# Mutating a nanobody against a CHY-type domain-containing protein

The target was a bacterial CHY-type domain-containing protein.

Target sequence: MKVYGLLVDDKTRCIHYHTDKDIVALKFKCCNKYYPCFECHAACELHEPEVWSKNESDELAVLCGICKKEHTITEYIGTNHCLQCGSRFNERCEDHYHLYFDV

Starting nanobody, numbered sequentially rather than by an antibody scheme: EVQLLESGGGEVQPGGSLRLSCAASGFTFSSYFMSWYRQAPGKQREWVSVISTLGKTQYAESVKGRFTISRDNAKNTLYLQMSSLRAEDTAVYYCVRHDDVVIELGEDGSFYWGQGTLVTVKP

Predicted complex (target, then binder):
């Protein structure tokens, strides 16, 4: 499992977001690559990001950086923690869902 | 041997300007993302700016519009032009090489750090 971006550890934290709860990477539809955040994708890629559509919510597109469990978009939006290891996600990510998902 | 040697630090009045340089050697400079970090006394190191291998730049919110990162791949040199300096910009500034922008999960990414150059903005 490869994660791209300006990573600071193996828990998917990056130079932009690296609190204890910043443990999620997101798969970008446009390139099929996991990045820790929108800004990491913007730094590393030349193309514009594509948003996952409403009918793609069953796609595995969210990675827990602690236990490496992949989640569907539906599973991620419906919880504030990893469904496998229980690690809590940063709740402020909800404010940025529109950068990644059409929900 | 990889070396990152920062220079250009010093004392400056508020509102002043400084240009930091980082001379890189021992690796293919043009192949790496480069960053500036800083550490104020008693604080954690914080990211300041990054420049990609293609020259794309990003900045921490606290420095946007005041600082400009650049690179000269022919001279193996990274720069930080600082203007409109404030007391809160007082810190040791570090040149940083990003070893990887891609990791396999289970591997540690690492940074290569310079020794730092002190910038003091007088109160």
């Amino acid at each position: 499992m490869k994660v791209y971006g300006l990573l600071v550890d193996d828990k998917t934290r990056c130079i932009h977001y690296h609190t204890d709860k910043d443990i999620v990477a997101l798969k970008f539809k446009c390139c099929n690559k996991y990045y820790p955040c929108f800004e990491c994708h913007a730094a590393c890629e030349l193309h514009e990001p594509e948003v996952w559509s409403k009918n793609e919510s069953d796609e595995l597109a969210v990675l827990c950086g602690i236990c490496k469990k992949e989640h569907t978009i539906t599973e991620y939006i419906g919880t504030n923690h990893c469904l496998q290891c229980g690690s809590r996600f940063n709740e402020r990510c909800e404010d940025h869902y529109h950068l990644y998902f059409d929900v | 041997e990889v070396q990152l040697l920062e220079s250009g630090g010093g004392e400056v009045q508020p509102g002043g300007s400084l240009r930091l340089s980082c001379a890189a050697s021992g690796f293919t400079f043009s192949s790496y993302f480069m960053s500036w970090y800083r550490q104020a006394p008693g604080k954690q190191r914080e990211w300041v700016s990054v420049i990609s291998t293609l020259g794309k730049t990003q900045y921490a919110e606290s420095v946007k519009g005041r600082f400009t990162i650049s690179r000269d791949n022919a001279k193996n040199t990274l720069y930080l032009q600082m203007s409109s300096l404030r007391a809160e910009d007082t810190a040791v500034y570090y040149c940083v090489r990003h070893d990887d922008v891609v990791i396999e999960l289970g591997e540690d990414g690492s940074f290569y750090w310079g020794q730092g150059t002190l910038v003091t903005v007088k109160p």

All structures and binding effects described here were predicted by computation, and none was measured.

## 1. I103V and L105V

For the I103V/L105V variant, the predicted binding affinity declined. Both positions lay in the binder's CDR3 loop, which hydrogen-bonded to the target backbone to backbone. I103 had paired with target V3 and rested against target L7, while L105 had paired with target M1 and nestled among target M1, V3, L63 and K68.

Valine kept both side chains hydrophobic while removing a carbon from each. The variant could not be placed reliably on the target, so contacts did not explain the decline. The starting design remained the running best.

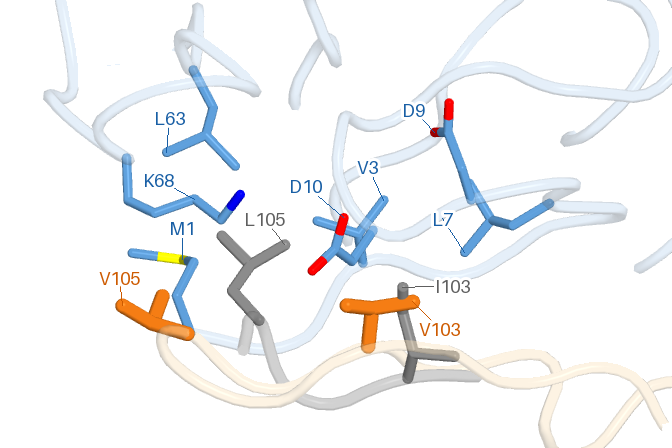
Binder mutations I103V and L105V, with old side chains in gray, new ones in orange, and target residues including M1, V3, L7, L63 and K68 in blue. In every panel, a dashed line is a polar contact in that particular model; the text counts only contacts that most of the models share.

## 2. I103N and D108N

As for I103N with D108N, the binder ended up binding far worse in the prediction. D108N removed a CDR3 negative charge that had sat close to target D10, but I103N put a polar amide where isoleucine had touched target L7. No dependable structure emerged. Losing hydrophobic character at 103 was a plausible cause, although the two mutations were not separated. Neither was kept.

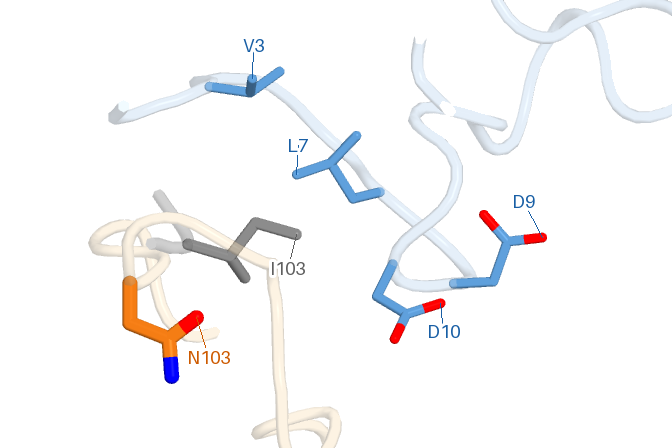
Binder mutation I103N beside target V3, L7, D9 and D10.

## 3. Q58E and D108Y

For the Q58E/D108Y variant, modelled binding to the target deteriorated sharply. Q58, in the binder's CDR2, had hydrogen-bonded to target H16 and E39, including the E39 backbone, and leaned on target A43. Glutamate cannot donate hydrogen bonds as glutamine does, and it would bring a negative charge up to target E39. This may have outweighed any relief from removing the charge at 108, but the variant's binding position was uncertain. Both mutations were dropped.

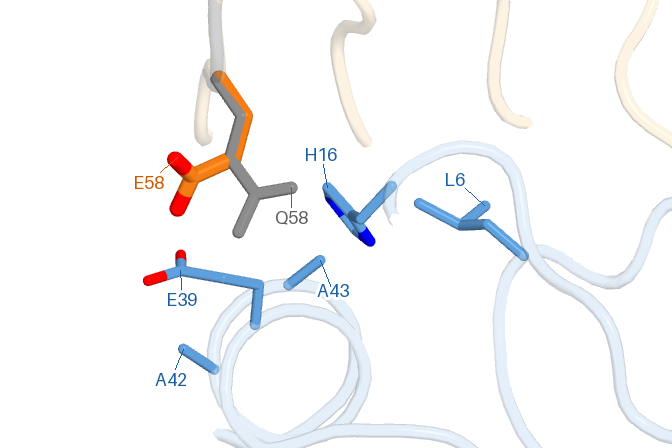
Binder mutation Q58E, overlaid on the earlier design's pose, with target H16, E39 and A43.

## 4. I103V and D108R

Introducing I103V and D108R into the binder greatly increased its predicted affinity for the target. V103 kept the backbone bond to target V3, though it lost the packing against target L7 in this model. R108 lay against target D9, and binder E104 gained a hydrogen bond to the backbone of target M1.

The likeliest explanation was electrostatic, since a positive side chain had replaced a negative one beside the target's acidic D9 and D10. Neither mutation was tested alone, however, so the gain belonged to the pair. This variant became the running best.

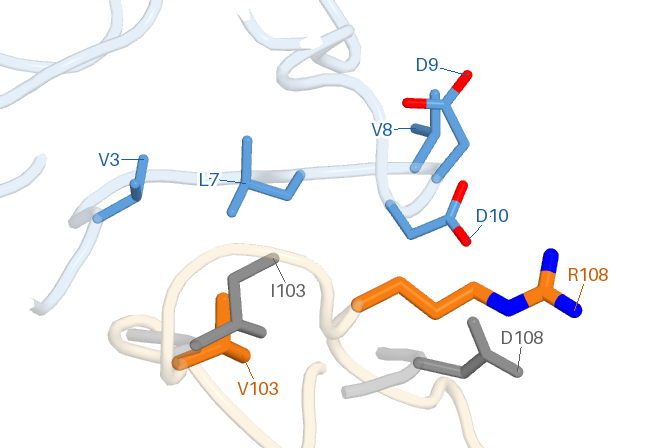
Binder mutations I103V and D108R with target V3, L7, V8, D9 and D10.

## 5. G109M

Once G109M was in the sequence, computed affinity was much lower. G109, in CDR3, had only grazed target L7, whereas methionine packed against target L7 and D9. Its neighbours rearranged: binder E104 and L105 picked up target M1 and T12, respectively, but L105 lost target L63 and R108 lost target D9. The long, flexible side chain may have made its own contacts at the expense of the loop's overall fit. It was not kept.

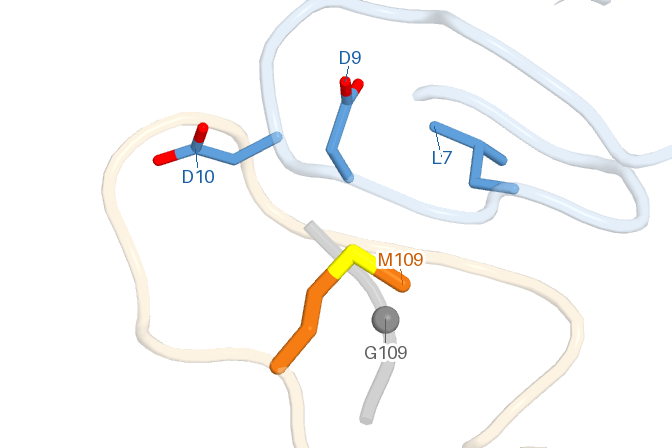
Binder mutation G109M near target L7, D9 and D10, with the old binder overlaid on the new pose.

## 6. F33D

For the F33D variant, the predicted binding affinity fell steeply. F33, in CDR1, had covered target L6, A43 and C44, a largely nonpolar patch formed by a loop and a helix. The variant had no trustworthy placement. Aspartate is small and costly to remove from water, so it was probably a poor substitute for an aromatic ring on this surface. F33 stayed.

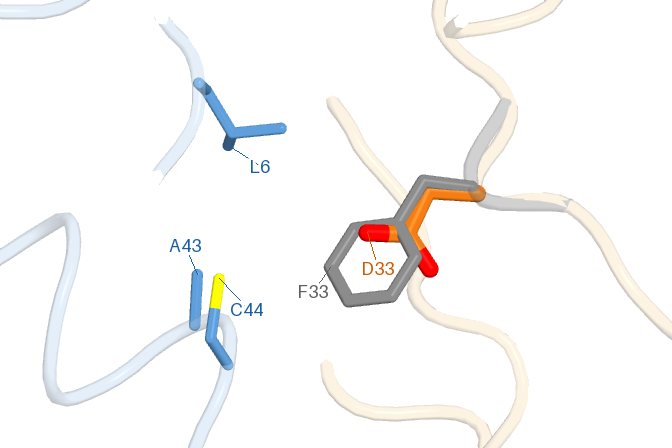
Binder mutation F33D, overlaid on the earlier design's pose, with target L6, A43 and C44.

## 7. Q58G and V102A

As for Q58G with V102A, the binder was predicted to bind far worse. Glycine removed the side chain that had hydrogen-bonded to target H16 and the backbone of target E39. Alanine trimmed the CDR3 valine that had lain across K2 and Y4 on a target strand. The complex could not be modelled with confidence, and either loss might have been responsible. The running best was unchanged.

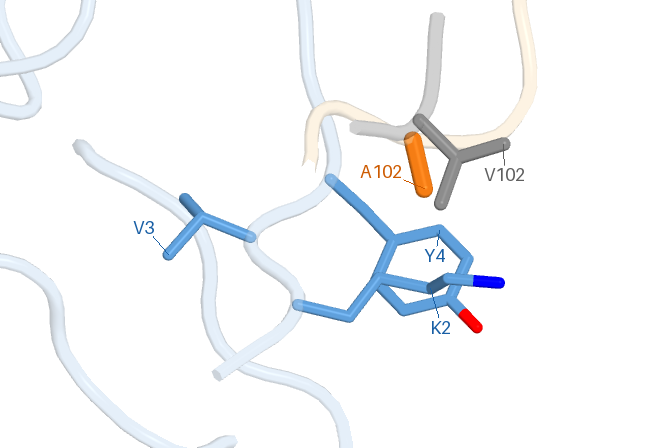
Binder mutation V102A against target K2, V3 and Y4.

## 8. L54F and L105D

For the L54F/L105D variant, binding to the target was expected to deteriorate. In CDR2, F54 retained leucine's contact with target L46 and also reached target C44. D105 kept its backbone pairing with target M1 and added a hydrogen bond there, but no longer touched target V3 or L63. Elsewhere, CDR3 gained packing on target L7, V8 and D10, while binder F33 lost target A43 and E104 lost its bond to target M1.

A carboxylate probably suited the hydrophobic site around 105 poorly, though a cost from the larger F54 could not be excluded. Neither mutation was carried forward.

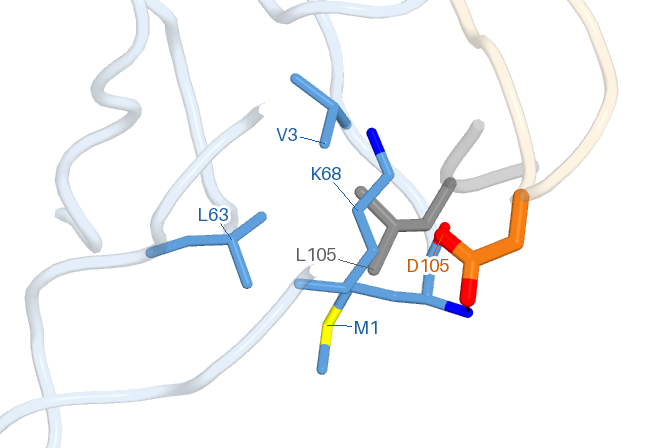
Binder mutation L105D among target M1, V3, L63 and K68.

## 9. G106E and R108E

Introducing G106E and R108E into the binder greatly decreased its computed affinity. In CDR3, G106 had made only glancing contact with target D10 and K68, and R108 had rested on target D9. The mutations exchanged a positive charge for two negative ones beside this acidic target loop. Repulsion was the natural inference, although there was no reliable structure to confirm it. Both were discarded.

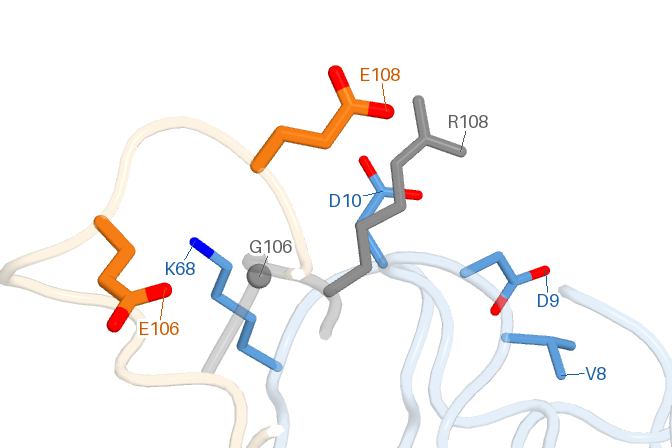
Binder mutations G106E and R108E, overlaid on the earlier design's pose, with target D9, D10 and K68.

## 10. V101F and R108P

Once V101F and R108P were in the sequence, predicted affinity was far lower. V101, in CDR3, had engaged target G5 through a backbone hydrogen bond, which an aromatic ring would not obviously improve. Proline at 108 removed the positive side chain next to target D9 and restricted the loop's backbone. With no convincing bound arrangement, the effects of bulk, charge and loop shape could not be told apart. The pair was dropped.

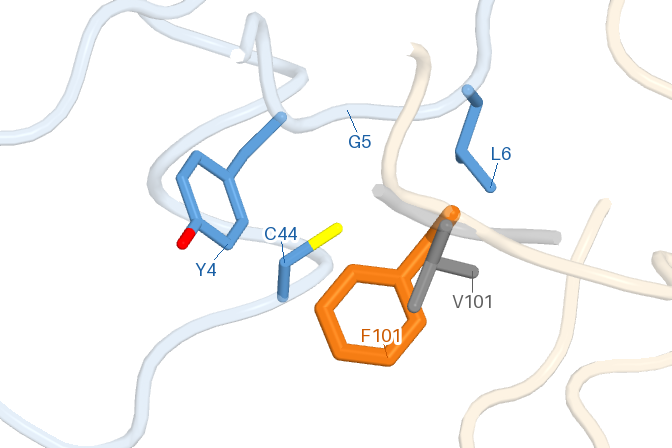
Binder mutation V101F near target Y4, G5, L6 and C44.

## 11. V50S and S52R

For the V50S/S52R variant, the modelled binding affinity declined greatly. In CDR2, V50 had packed against target L6 and I15, while S52 had just brushed target A43. Serine at 50 would offer those hydrophobic residues less surface, and arginine at 52 might crowd the target helix. Both ideas remained inferences because the variant's placement was unresolved. Neither mutation was retained.

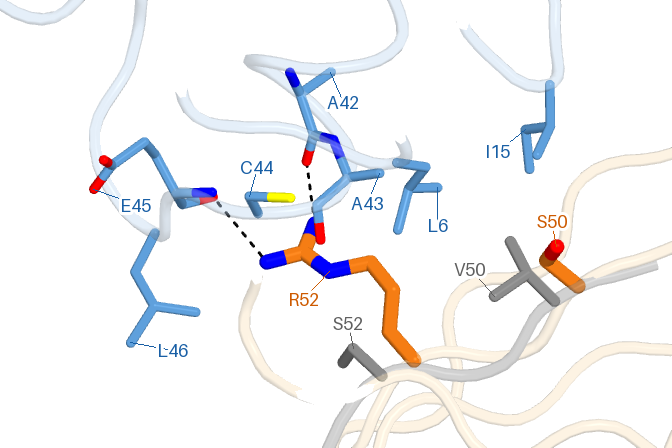
Binder mutations V50S and S52R with target L6, I15, A43 and neighbouring residues.

## 12. L54V and L105V

As for L54V with L105V, the binder ended up with better predicted binding. V54 drew back to the faintest contact with target L46. V105 preserved the backbone bond to target M1 and still reached target M1, V3, L63 and K68, while binder R108 gained packing against target D10.

The shorter side chains may have let the loops settle more comfortably, but the contacts did not show which mutation helped. The valines at 103 and 105 had fared worse together in variant 1, when L54 and D108 were present, which suggested that their effect depended on the surrounding sequence. This variant became the running best, carrying L54V, I103V, L105V and D108R.

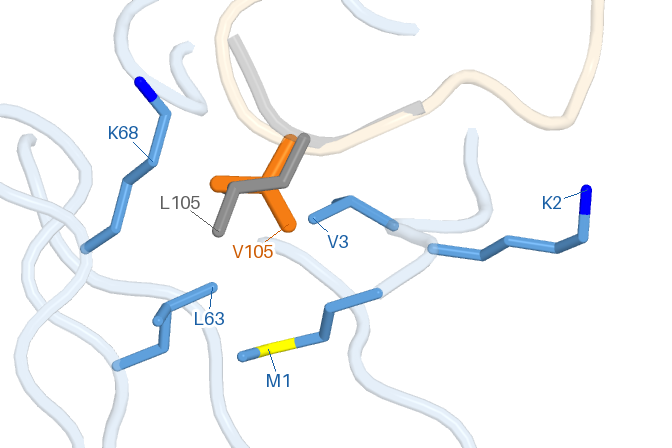
Binder mutation L105V among target M1, K2, V3, L63 and K68.

## 13. K56E and E104Y

For the K56E/E104Y variant, predicted binding to the target deteriorated severely. K56, in CDR2, had donated hydrogen bonds to the backbone of target A42 and E45, at the end of a helix. Exposed carbonyl oxygens in such a place suit a positive donor, and glutamate would tend to repel them. Tyrosine, meanwhile, replaced the CDR3 glutamate that had bonded to the backbone of target M1. No credible complex was obtained, and either change could have contributed. Both were set aside.

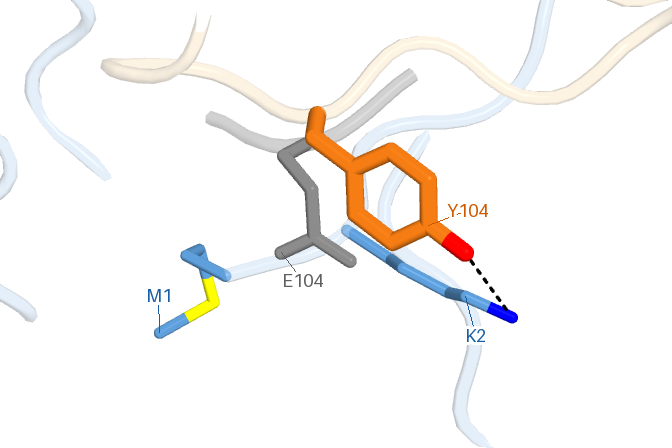
Binder mutation E104Y beside target M1 and K2.

## 14. F111W

Introducing F111W into the binder decreased its predicted affinity for the target. F111, in CDR3, had touched target V8. Tryptophan kept that contact and extended to target I15, and binder R108 also gained packing on target V8. These added contacts did not explain the decline, though the larger ring may have been awkward to accommodate. The running best kept F111.

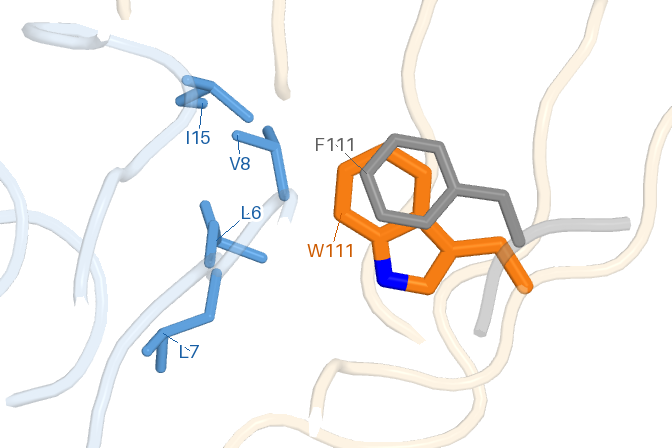
Binder mutation F111W with target L6, L7, V8 and I15.

## 15. G109P

Once G109P was in the sequence, computed affinity was higher. Glycine had made no consistent contact with the target, whereas proline lay against target L7, V8 and D9. Next to it, binder R108 gave up a hydrogen bond to the backbone of target V8 and formed a salt bridge with target D10.

Methionine at this position had also added packing, but had disturbed its neighbours. Proline's compact ring probably filled the space while holding CDR3 in a suitable shape. G109P joined the running best.

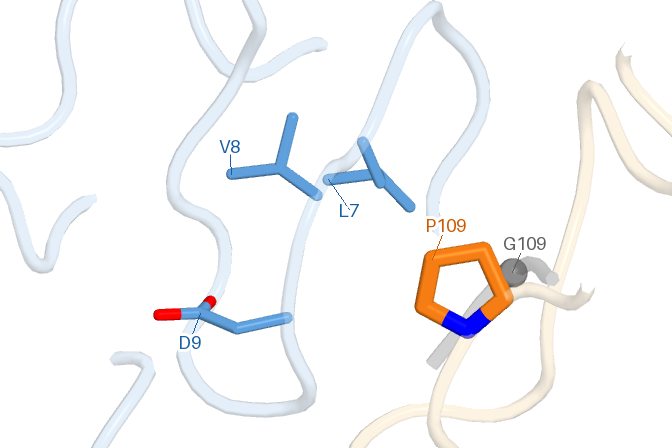
Binder mutation G109P against target L7, V8 and D9.

## 16. S52E

For the S52E variant, the predicted binding affinity dropped sharply. Serine had scarcely touched target A43, and glutamate made similarly slight contact with target I15. The larger changes lay elsewhere: binder F33 lost target C44, V50 lost target L6, and framework residue W47 traded target H16 for V8 and H18. Binder Y37 gained a hydrogen bond to the backbone of target V8.

This pattern suggested that the binder had shifted to accommodate a longer, charged side chain, so even a position with little direct contact could matter. S52 was retained.

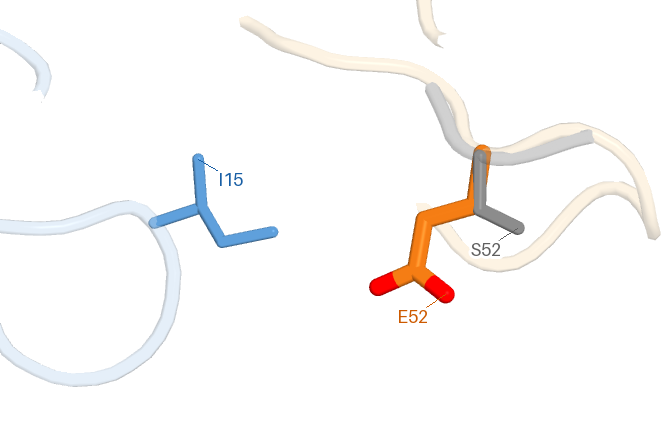
Binder mutation S52E near target I15, with the old binder overlaid on the new pose.

## 17. K56R and V101F

As for K56R with V101F, the binder ended up binding far worse in the model. R56 kept lysine's hydrogen bonds to the backbone of target A42 and E45 and added contact with target L46. F101 kept the backbone bond to target G5. The contacts therefore offered no explanation. V101F had also appeared in variant 10, which cast suspicion on the ring, but in both cases another mutation came with it. Neither change was kept.

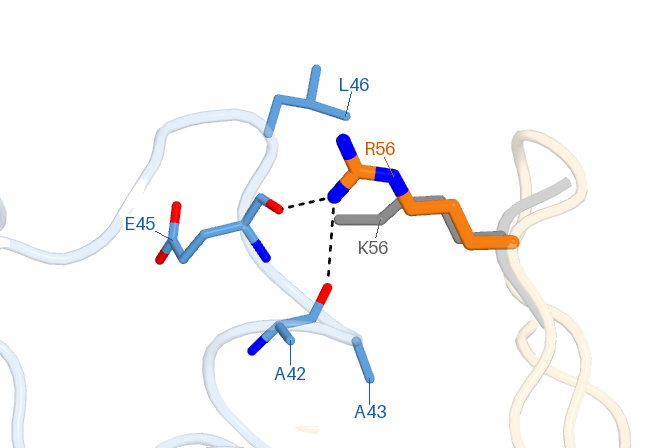
Binder mutation K56R with target A42, A43, E45 and L46.

## 18. V101L

For the V101L variant, predicted binding to the target persisted about unchanged. Leucine made the same backbone hydrogen bond to target G5 as valine and added no packing. This was consistent with a position that worked mainly through its backbone and tolerated a slightly larger aliphatic side chain. The running best kept V101.

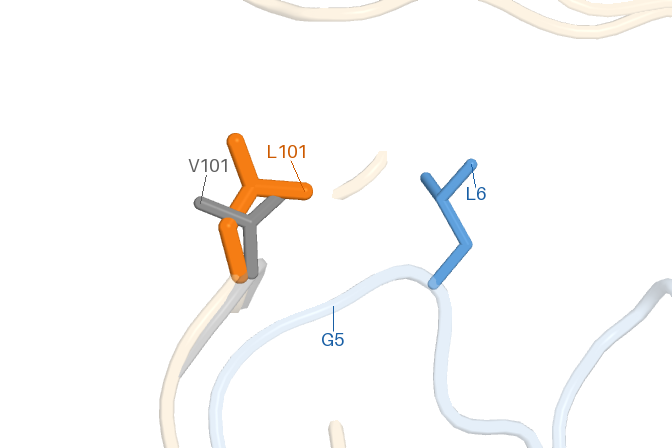
Binder mutation V101L beside target G5 and L6.

## The final design and what the target wants

The best design overall was variant 15, which carried L54V, I103V, L105V, D108R and G109P. It was predicted to bind far better than the starting nanobody, and its interface was modelled with confidence.

Final sequence: EVQLLESGGGEVQPGGSLRLSCAASGFTFSSYFMSWYRQAPGKQREWVSVISTVGKTQYAESVKGRFTISRDNAKNTLYLQMSSLRAEDTAVYYCVRHDDVVVEVGERPSFYWGQGTLVTVKP

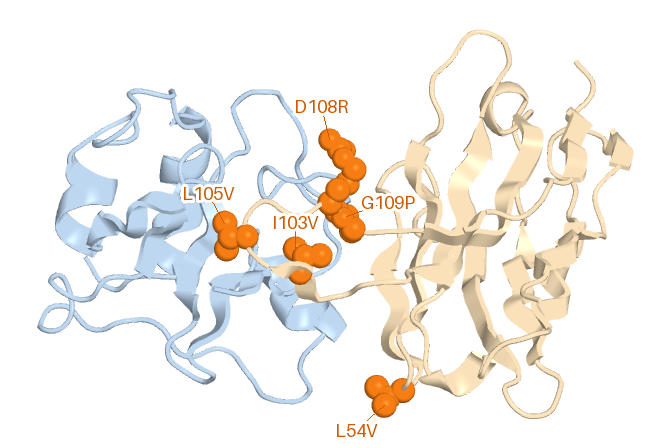
The whole final complex, with the target in pale blue, the binder in pale orange, and side chains that differ from the start as orange spheres.

The predictions favored a CDR3 that ran along the target's first residues, with binder positions 101, 103 and 105 bonding backbone to backbone with target G5, V3 and M1. Modest aliphatic side chains suited this stretch: V102 covered target K2 and Y4, V103 touched target L7 in the final model, and V105 sat among target M1, V3, L63 and K68. Binder E104 added a salt bridge to target K2. Further along, the favored combination was a positive residue at 108, facing target D10, and proline at 109.

On the rest of the binding surface, the predictions favored keeping hydrophobic F33, W47 and V50 over the patch around target L6 and I15. They also favored keeping the hydrogen-bond donors K56, for the backbone of target A42 and E45, and Q58, for target H16 and E39. Small residues suited 52 and 54.

The clearest thing to avoid was new negative charge: every variant that introduced it, at 33, 52, 56, 58, 105, 106 or 108, had weaker predicted binding, although only F33D and S52E were tested alone. Variants that replaced hydrophobic contacts with polar side chains also fared poorly. Finally, the predictions disfavored methionine at 109 and tryptophan at 111, even though both touched more of the target than the residues they replaced.